The target was CsgG, a curli production assembly/transport component from an unclassified Elusimicrobiota bacterium: MRINKLSLLFALAFAVFFSSCATQTLVLKQGYDFSKVKRVAVLPFSGDIYSNSGQMVSEIFMKHLLGAGYNVVERNELDAIMKEYNLSKSGLMNPEQIKQLKLSGVDALVAGSITKDTPEMNLFENGYPRFVAAQAGITCRMIDVETGELLWAGSDTYDGMTQQTAFDYLAESIVRQLVRDIRNAKKIE

The starting design was a 66-residue minibinder: MTAKELRKLAEKGFKELIKATEKAKKENPNNKEIVDTAILLIQKLRVMEKDLLPKIKFLEEDEADA

The site spanned two kinds of target surface. One was a set of strands and loops, including N122, F124, G127 to F131, A133 and Y158 to T162. The other was helical and rich in charge, with T165, D168, Y169, E172, S173, R176, R180 and R183. The binder laid its second helix across both, and every edit below fell in that helix. All structures and binding outcomes here were computed, and none was measured. Each trial was built on the best design up to that point, called the parent.

The first trial was M48L, at a binder methionine that rested against the target's M161. The predicted verdict was unchanged binding, and the starting design stayed the parent. The variant could not be placed on the target with confidence, so the leucine's contacts were unknown. One greasy side chain may simply have stood in for another.

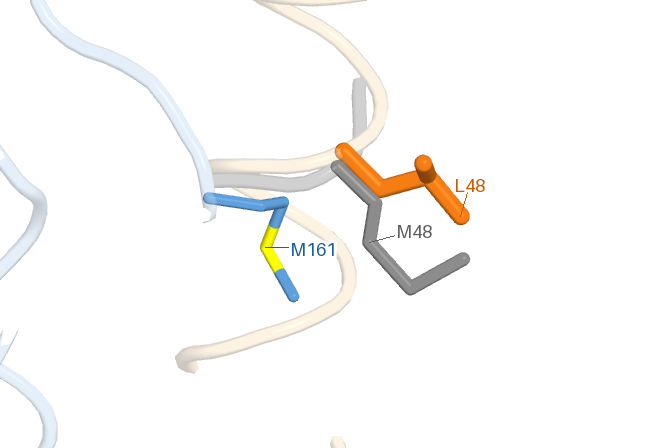
M48L beside the target's M161, with the old side chain in gray, the new one in orange and the target in blue. Dashes in these pictures mark polar contacts in a single prediction; the text counts only contacts that most of the models share.

Next came F58K. The binder's phenylalanine lay against Y169, E172, S173 and R176 on the target helix. With F58K, predicted binding weakened, and the edit was dropped. No reliable pose emerged, but lysine probably made a poor substitute for a broad ring that could cover a tyrosine and the stems of long polar side chains. It would also have brought positive charge close to R176.

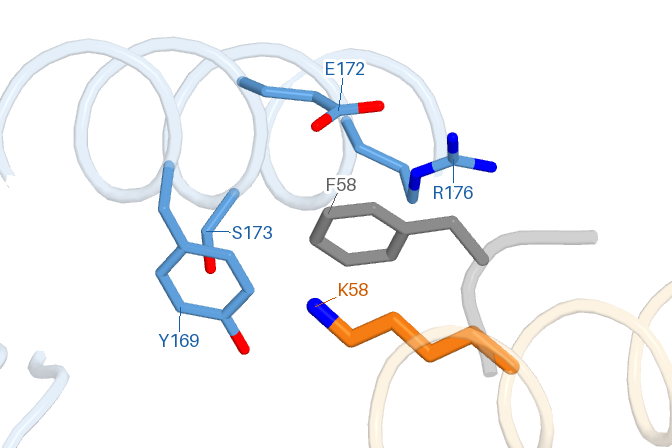
F58K with target residues Y169, E172, S173 and R176.

E33K reversed the charge of a binder residue that had no lasting contact with the target. The variant was predicted to keep the parent's affinity and was not retained. Its placement was uncertain, though a neutral result made sense for a side chain outside the interface.

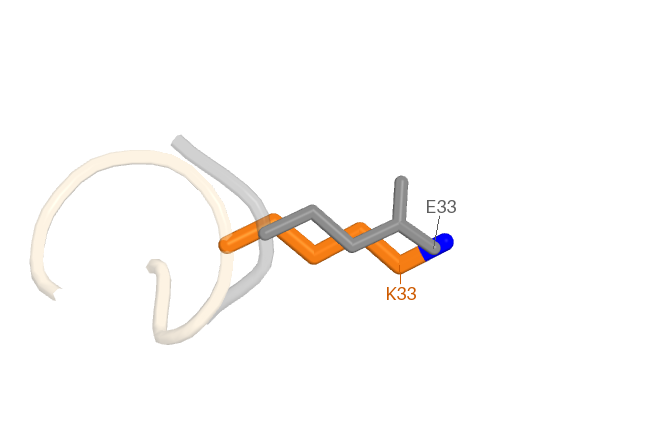
E33K, with no target residue near enough to draw.

The following trial combined D36L, L40H and K44G. In the parent, D36 and L40 both touched the target's P129, while K44 hydrogen-bonded to N122 and lay along F131 and M161. This binder was expected to hold the target less tightly than the parent, and it was discarded. It gave no trustworthy pose. Glycine could not have replaced the lysine's contacts, and histidine is more polar than leucine, but the loss could not be assigned to any one edit.

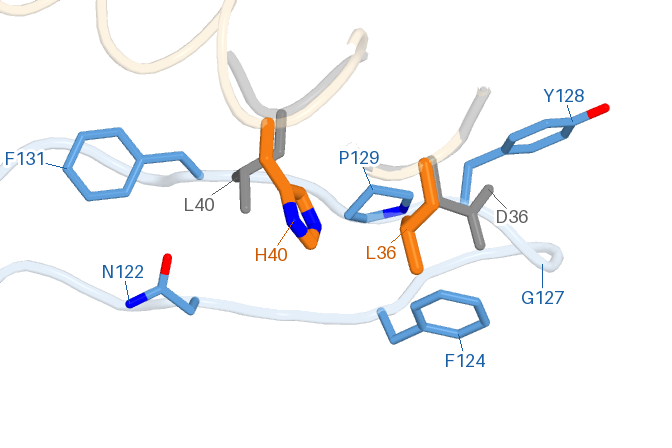
D36L and L40H overlaid on the parent's pose, near target residues N122, F124, G127, Y128, P129 and F131.

E49K flipped the charge at another binder position without a steady partner on the target. Under E49K, computed affinity held steady, and the parent remained in place. The lysine found no regular partner either, which likely explained why its charge mattered so little.

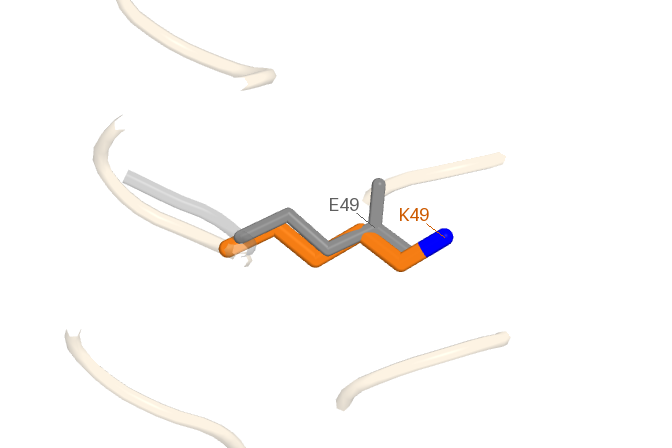
E49K, with no target residue within drawing range.

D65V replaced an aspartate near the binder's C-terminus that formed a salt bridge with the target's R183. The modelled verdict was no change in binding, and the edit was left behind. Where the variant sat was unclear. Since valine cannot form a salt bridge, the result suggested that this ion pair contributed little, as is common at exposed helix ends.

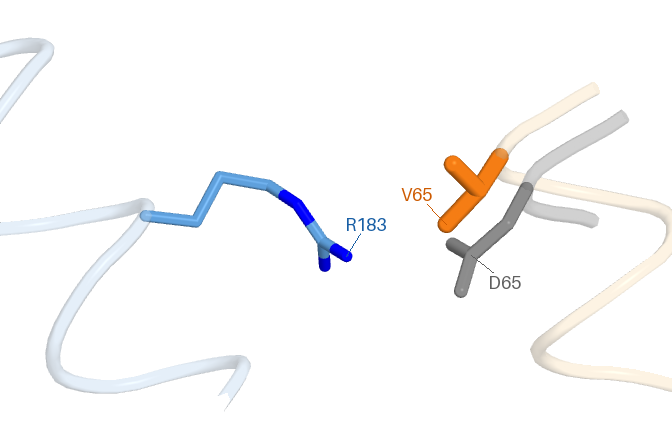
D65V next to the target's R183.

K57I put a branched hydrophobic residue in place of a binder lysine that made no consistent target contact. With K57I, predicted binding stayed level, so the parent was kept. The model offered no dependable pose, and thus no evidence that the isoleucine had found anything to bury itself against.

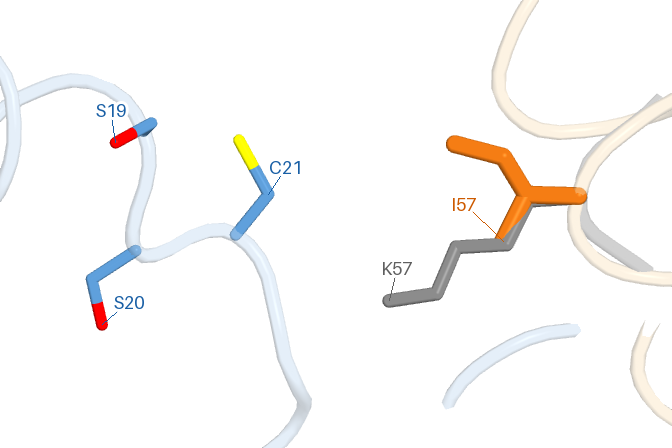
K57I with target residues S19, S20 and C21.

D36E, V47A and F58L were then tried together. The binder's D36 touched P129, V47 sat against F131, A133, G160 and M161, and F58 covered its patch around Y169. The variant was predicted to lose affinity and was set aside. Its pose was unresolved. Two of the edits shrank hydrophobic side chains in the interface, so lost packing was a plausible cause, although their separate effects were unknown.

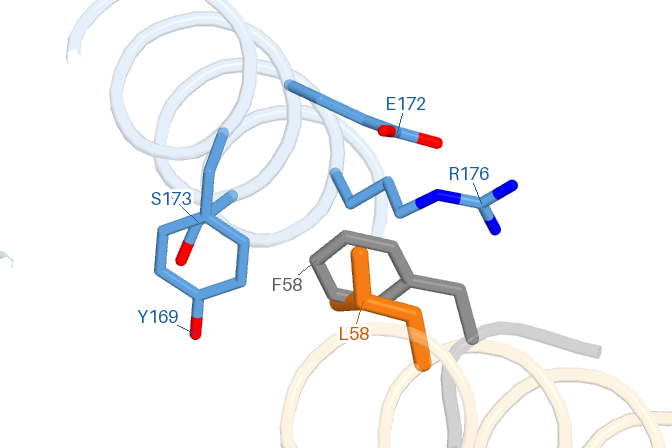
F58L with target residues Y169, E172, S173 and R176.

K55F changed a binder lysine that formed salt bridges with the target's D168 and E172. The binder with K55F was expected to bind less avidly than the parent, and the edit went no further. There was no convincing pose to inspect. Most likely, a nonpolar ring left those acidic side chains without their positive partner.

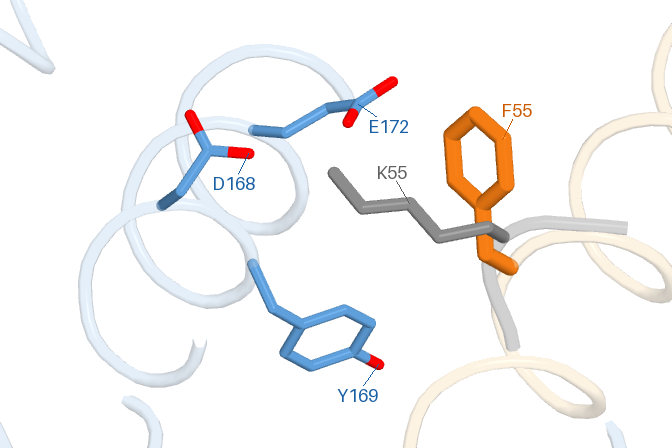
K55F superimposed on the parent's pose, beside target residues D168, Y169 and E172.

The next trial brought together D36F, T37G and D65E. In the parent, D36 touched P129, T37 had no stable target contact, and D65 paired with R183. Under these edits, predicted affinity went up, and the variant became the new parent. F36 lay against F124, Y128 and P129, G37 stayed out of contact, and E65 preserved the salt bridge to R183. The binder's K32 lost its hydrogen bond to the backbone of G127. Wider contact at position 36 might have helped, but the edits arrived together and none could claim the credit.

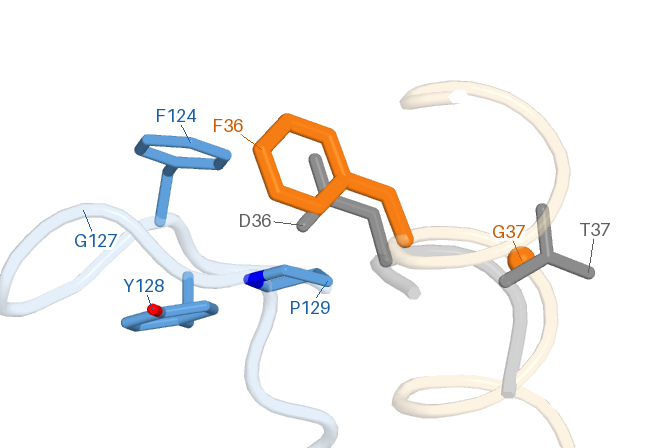
D36F and T37G near target residues F124, G127, Y128 and P129.

V47W enlarged the binder valine that sat against F131, A133, G160 and M161. The predicted verdict was greatly improved binding, and this variant took over as the parent. The tryptophan packed against F131, A133, D159 and G160. Alanine and glycine take up little room, so the target probably offered a shallow space here that a broad indole ring could cover much better than valine, with F131 as an aromatic neighbor.

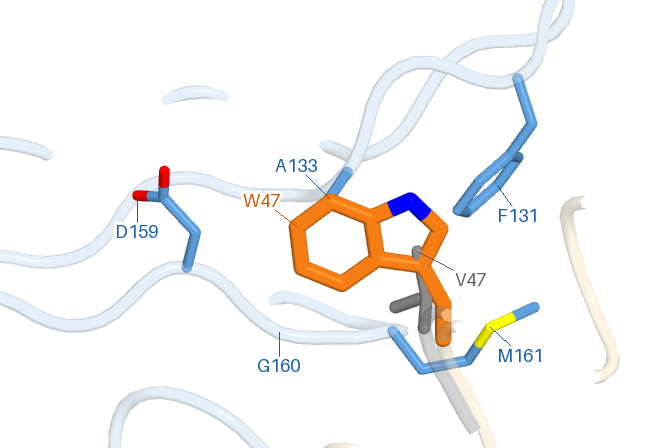
V47W with target residues F131, A133, D159, G160 and M161.

D51E lengthened a binder aspartate by one carbon. In the parent, D51 hydrogen-bonded to Y158, T165 and the backbone of M161, and nestled against G160 and M161. With D51E, modelled binding weakened, and the aspartate stayed. Glutamate kept most of these interactions but lost the hydrogen bond to Y158, while the binder's W47 traded contact with G160 for M161. Because the charge was the same, the likely problem was geometry, with the shorter side chain better matched to the surrounding donors.

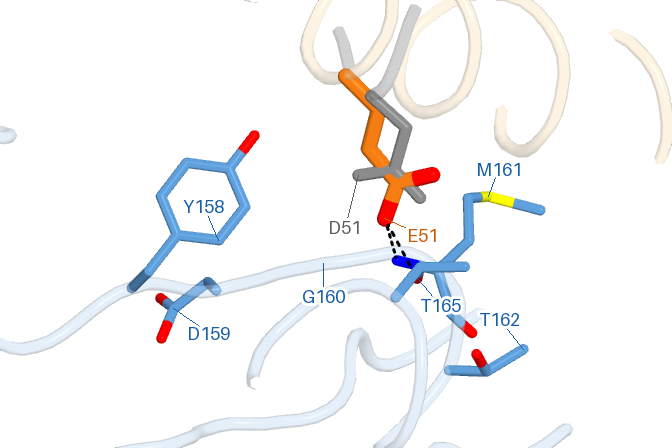
D51E among target residues Y158, D159, G160, M161, T162 and T165.

L40H, M48V and K55R followed as a group. The binder's L40 was by now touching N122, P129 and F131, M48 rested on M161, and K55 paired with D168 and E172. The variant was predicted to lose a great deal of affinity and was rejected. H40 reached only P129, V48 still touched M161, and the binder's K44 came away from M161. R55 kept the salt bridges, touched Y169 and hydrogen-bonded to the backbone of T165. Elsewhere, W47 gained contact with M161 and E61 paired with R176. Poorer packing at position 40 was one suspect, but the mixed contact changes did not explain so large a drop.

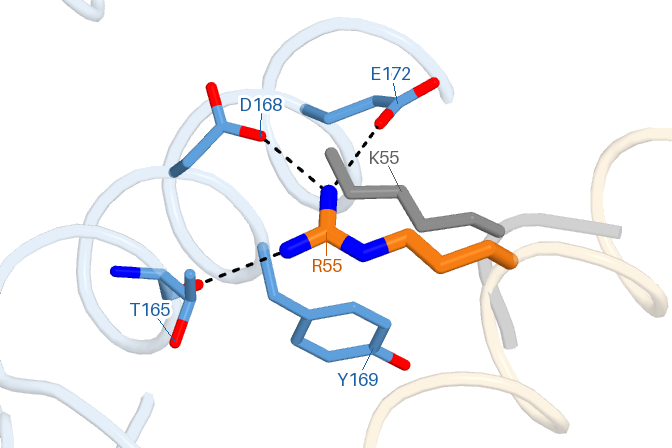
K55R with target residues T165, D168, Y169 and E172.

Another set combined Q43N, K44E and P54M. The binder's Q43 hydrogen-bonded to the backbone of P129 and F131 and leaned on R130. K44 bonded to N122 and lay along F131 and M161, and P54 touched Y169. This binder was expected to bind more weakly than the parent, and it was not kept. N43 touched F131 without the backbone hydrogen bonds, E44 only grazed M161, and M54 reached Y158 as well as Y169. The binder's L40 and D51 lost some packing, though W47, K50 and D51 picked up other contacts. The missing hydrogen bonds at 43 and 44 offered a likely reason, and could have masked any benefit at 54.

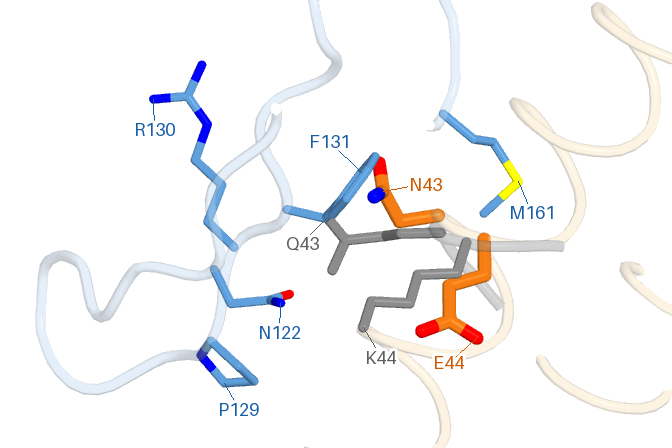
Q43N and K44E near target residues N122, P129, R130, F131 and M161.

P54A changed that same proline, the one touching Y169, on its own. Under P54A, computed affinity rose sharply, and the variant became the parent. Alanine fitted against both Y158 and Y169. The binder's W47 also gained contact with M161, F58 made a backbone hydrogen bond with R176, and E61 formed a salt bridge to that arginine. Proline lacks the backbone NH that a helix needs and tends to kink it, so alanine may have let the helix settle more evenly along the target. Methionine had also removed the proline, but its bulk and its companion edits prevented a clean comparison.

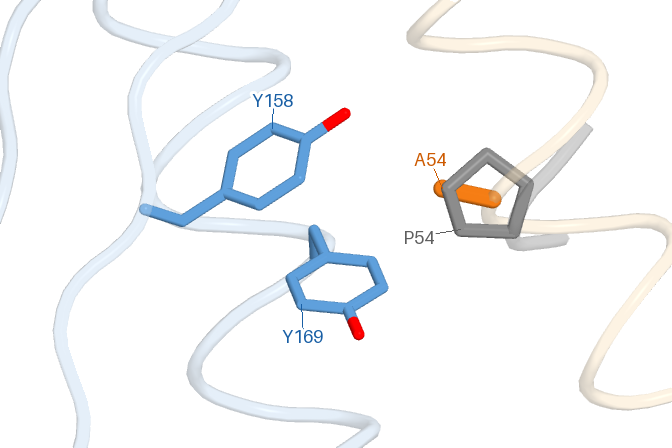
P54A with target residues Y158 and Y169.

F36E put an acidic residue in place of the binder phenylalanine lying against F124, Y128 and P129. The predicted verdict was essentially unchanged binding, and the parent kept F36. Glutamate still touched F124 and P129 but not Y128, and the binder's L40 lost contact with P129. The ring was apparently dispensable in this design, which cautioned against crediting it alone for the earlier gain.

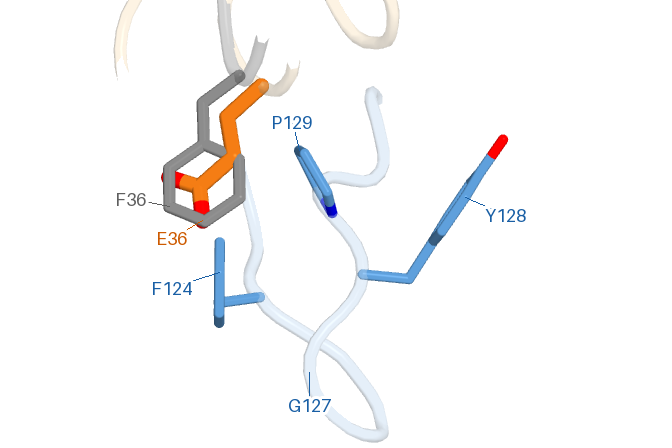
F36E near target residues F124, G127, Y128 and P129.

The best design overall carried D36F, T37G, V47W, P54A and D65E. It had a confidently modelled interface and was predicted to bind far better than the starting design: MTAKELRKLAEKGFKELIKATEKAKKENPNNKEIVFGAILLIQKLRWMEKDLLAKIKFLEEDEAEA

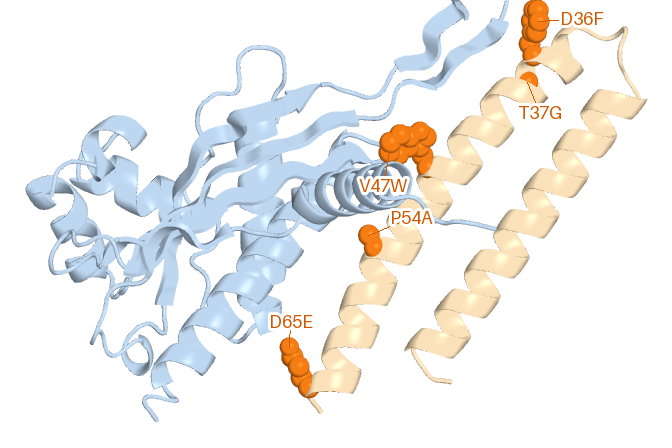
The final complex, with the target in pale blue, the binder in pale orange and the side chains that differ from the start as orange spheres.

For this target, the predictions most clearly favored a large aromatic side chain at binder position 47, over F131, A133 and G160, and a small, helix-friendly alanine at 54, against Y158 and Y169. Single edits also supported keeping the short aspartate at 51 for its hydrogen bonds, a positive charge at 55 facing D168 and E172, and phenylalanine at 58 against the target helix. Leucine at 40, glutamine at 43 and lysine at 44 looked worth preserving along the stretch from N122 to F131, though they were only ever changed in groups.

Positions 33, 36, 48, 49, 57 and 65 tolerated the single edits tried there. The predictions argued against proline at 54, a longer acid at 51, a nonpolar ring at 55 and lysine at 58. They rewarded a close-fitting, regular helix across the middle of the site and were largely indifferent to charge at its edges.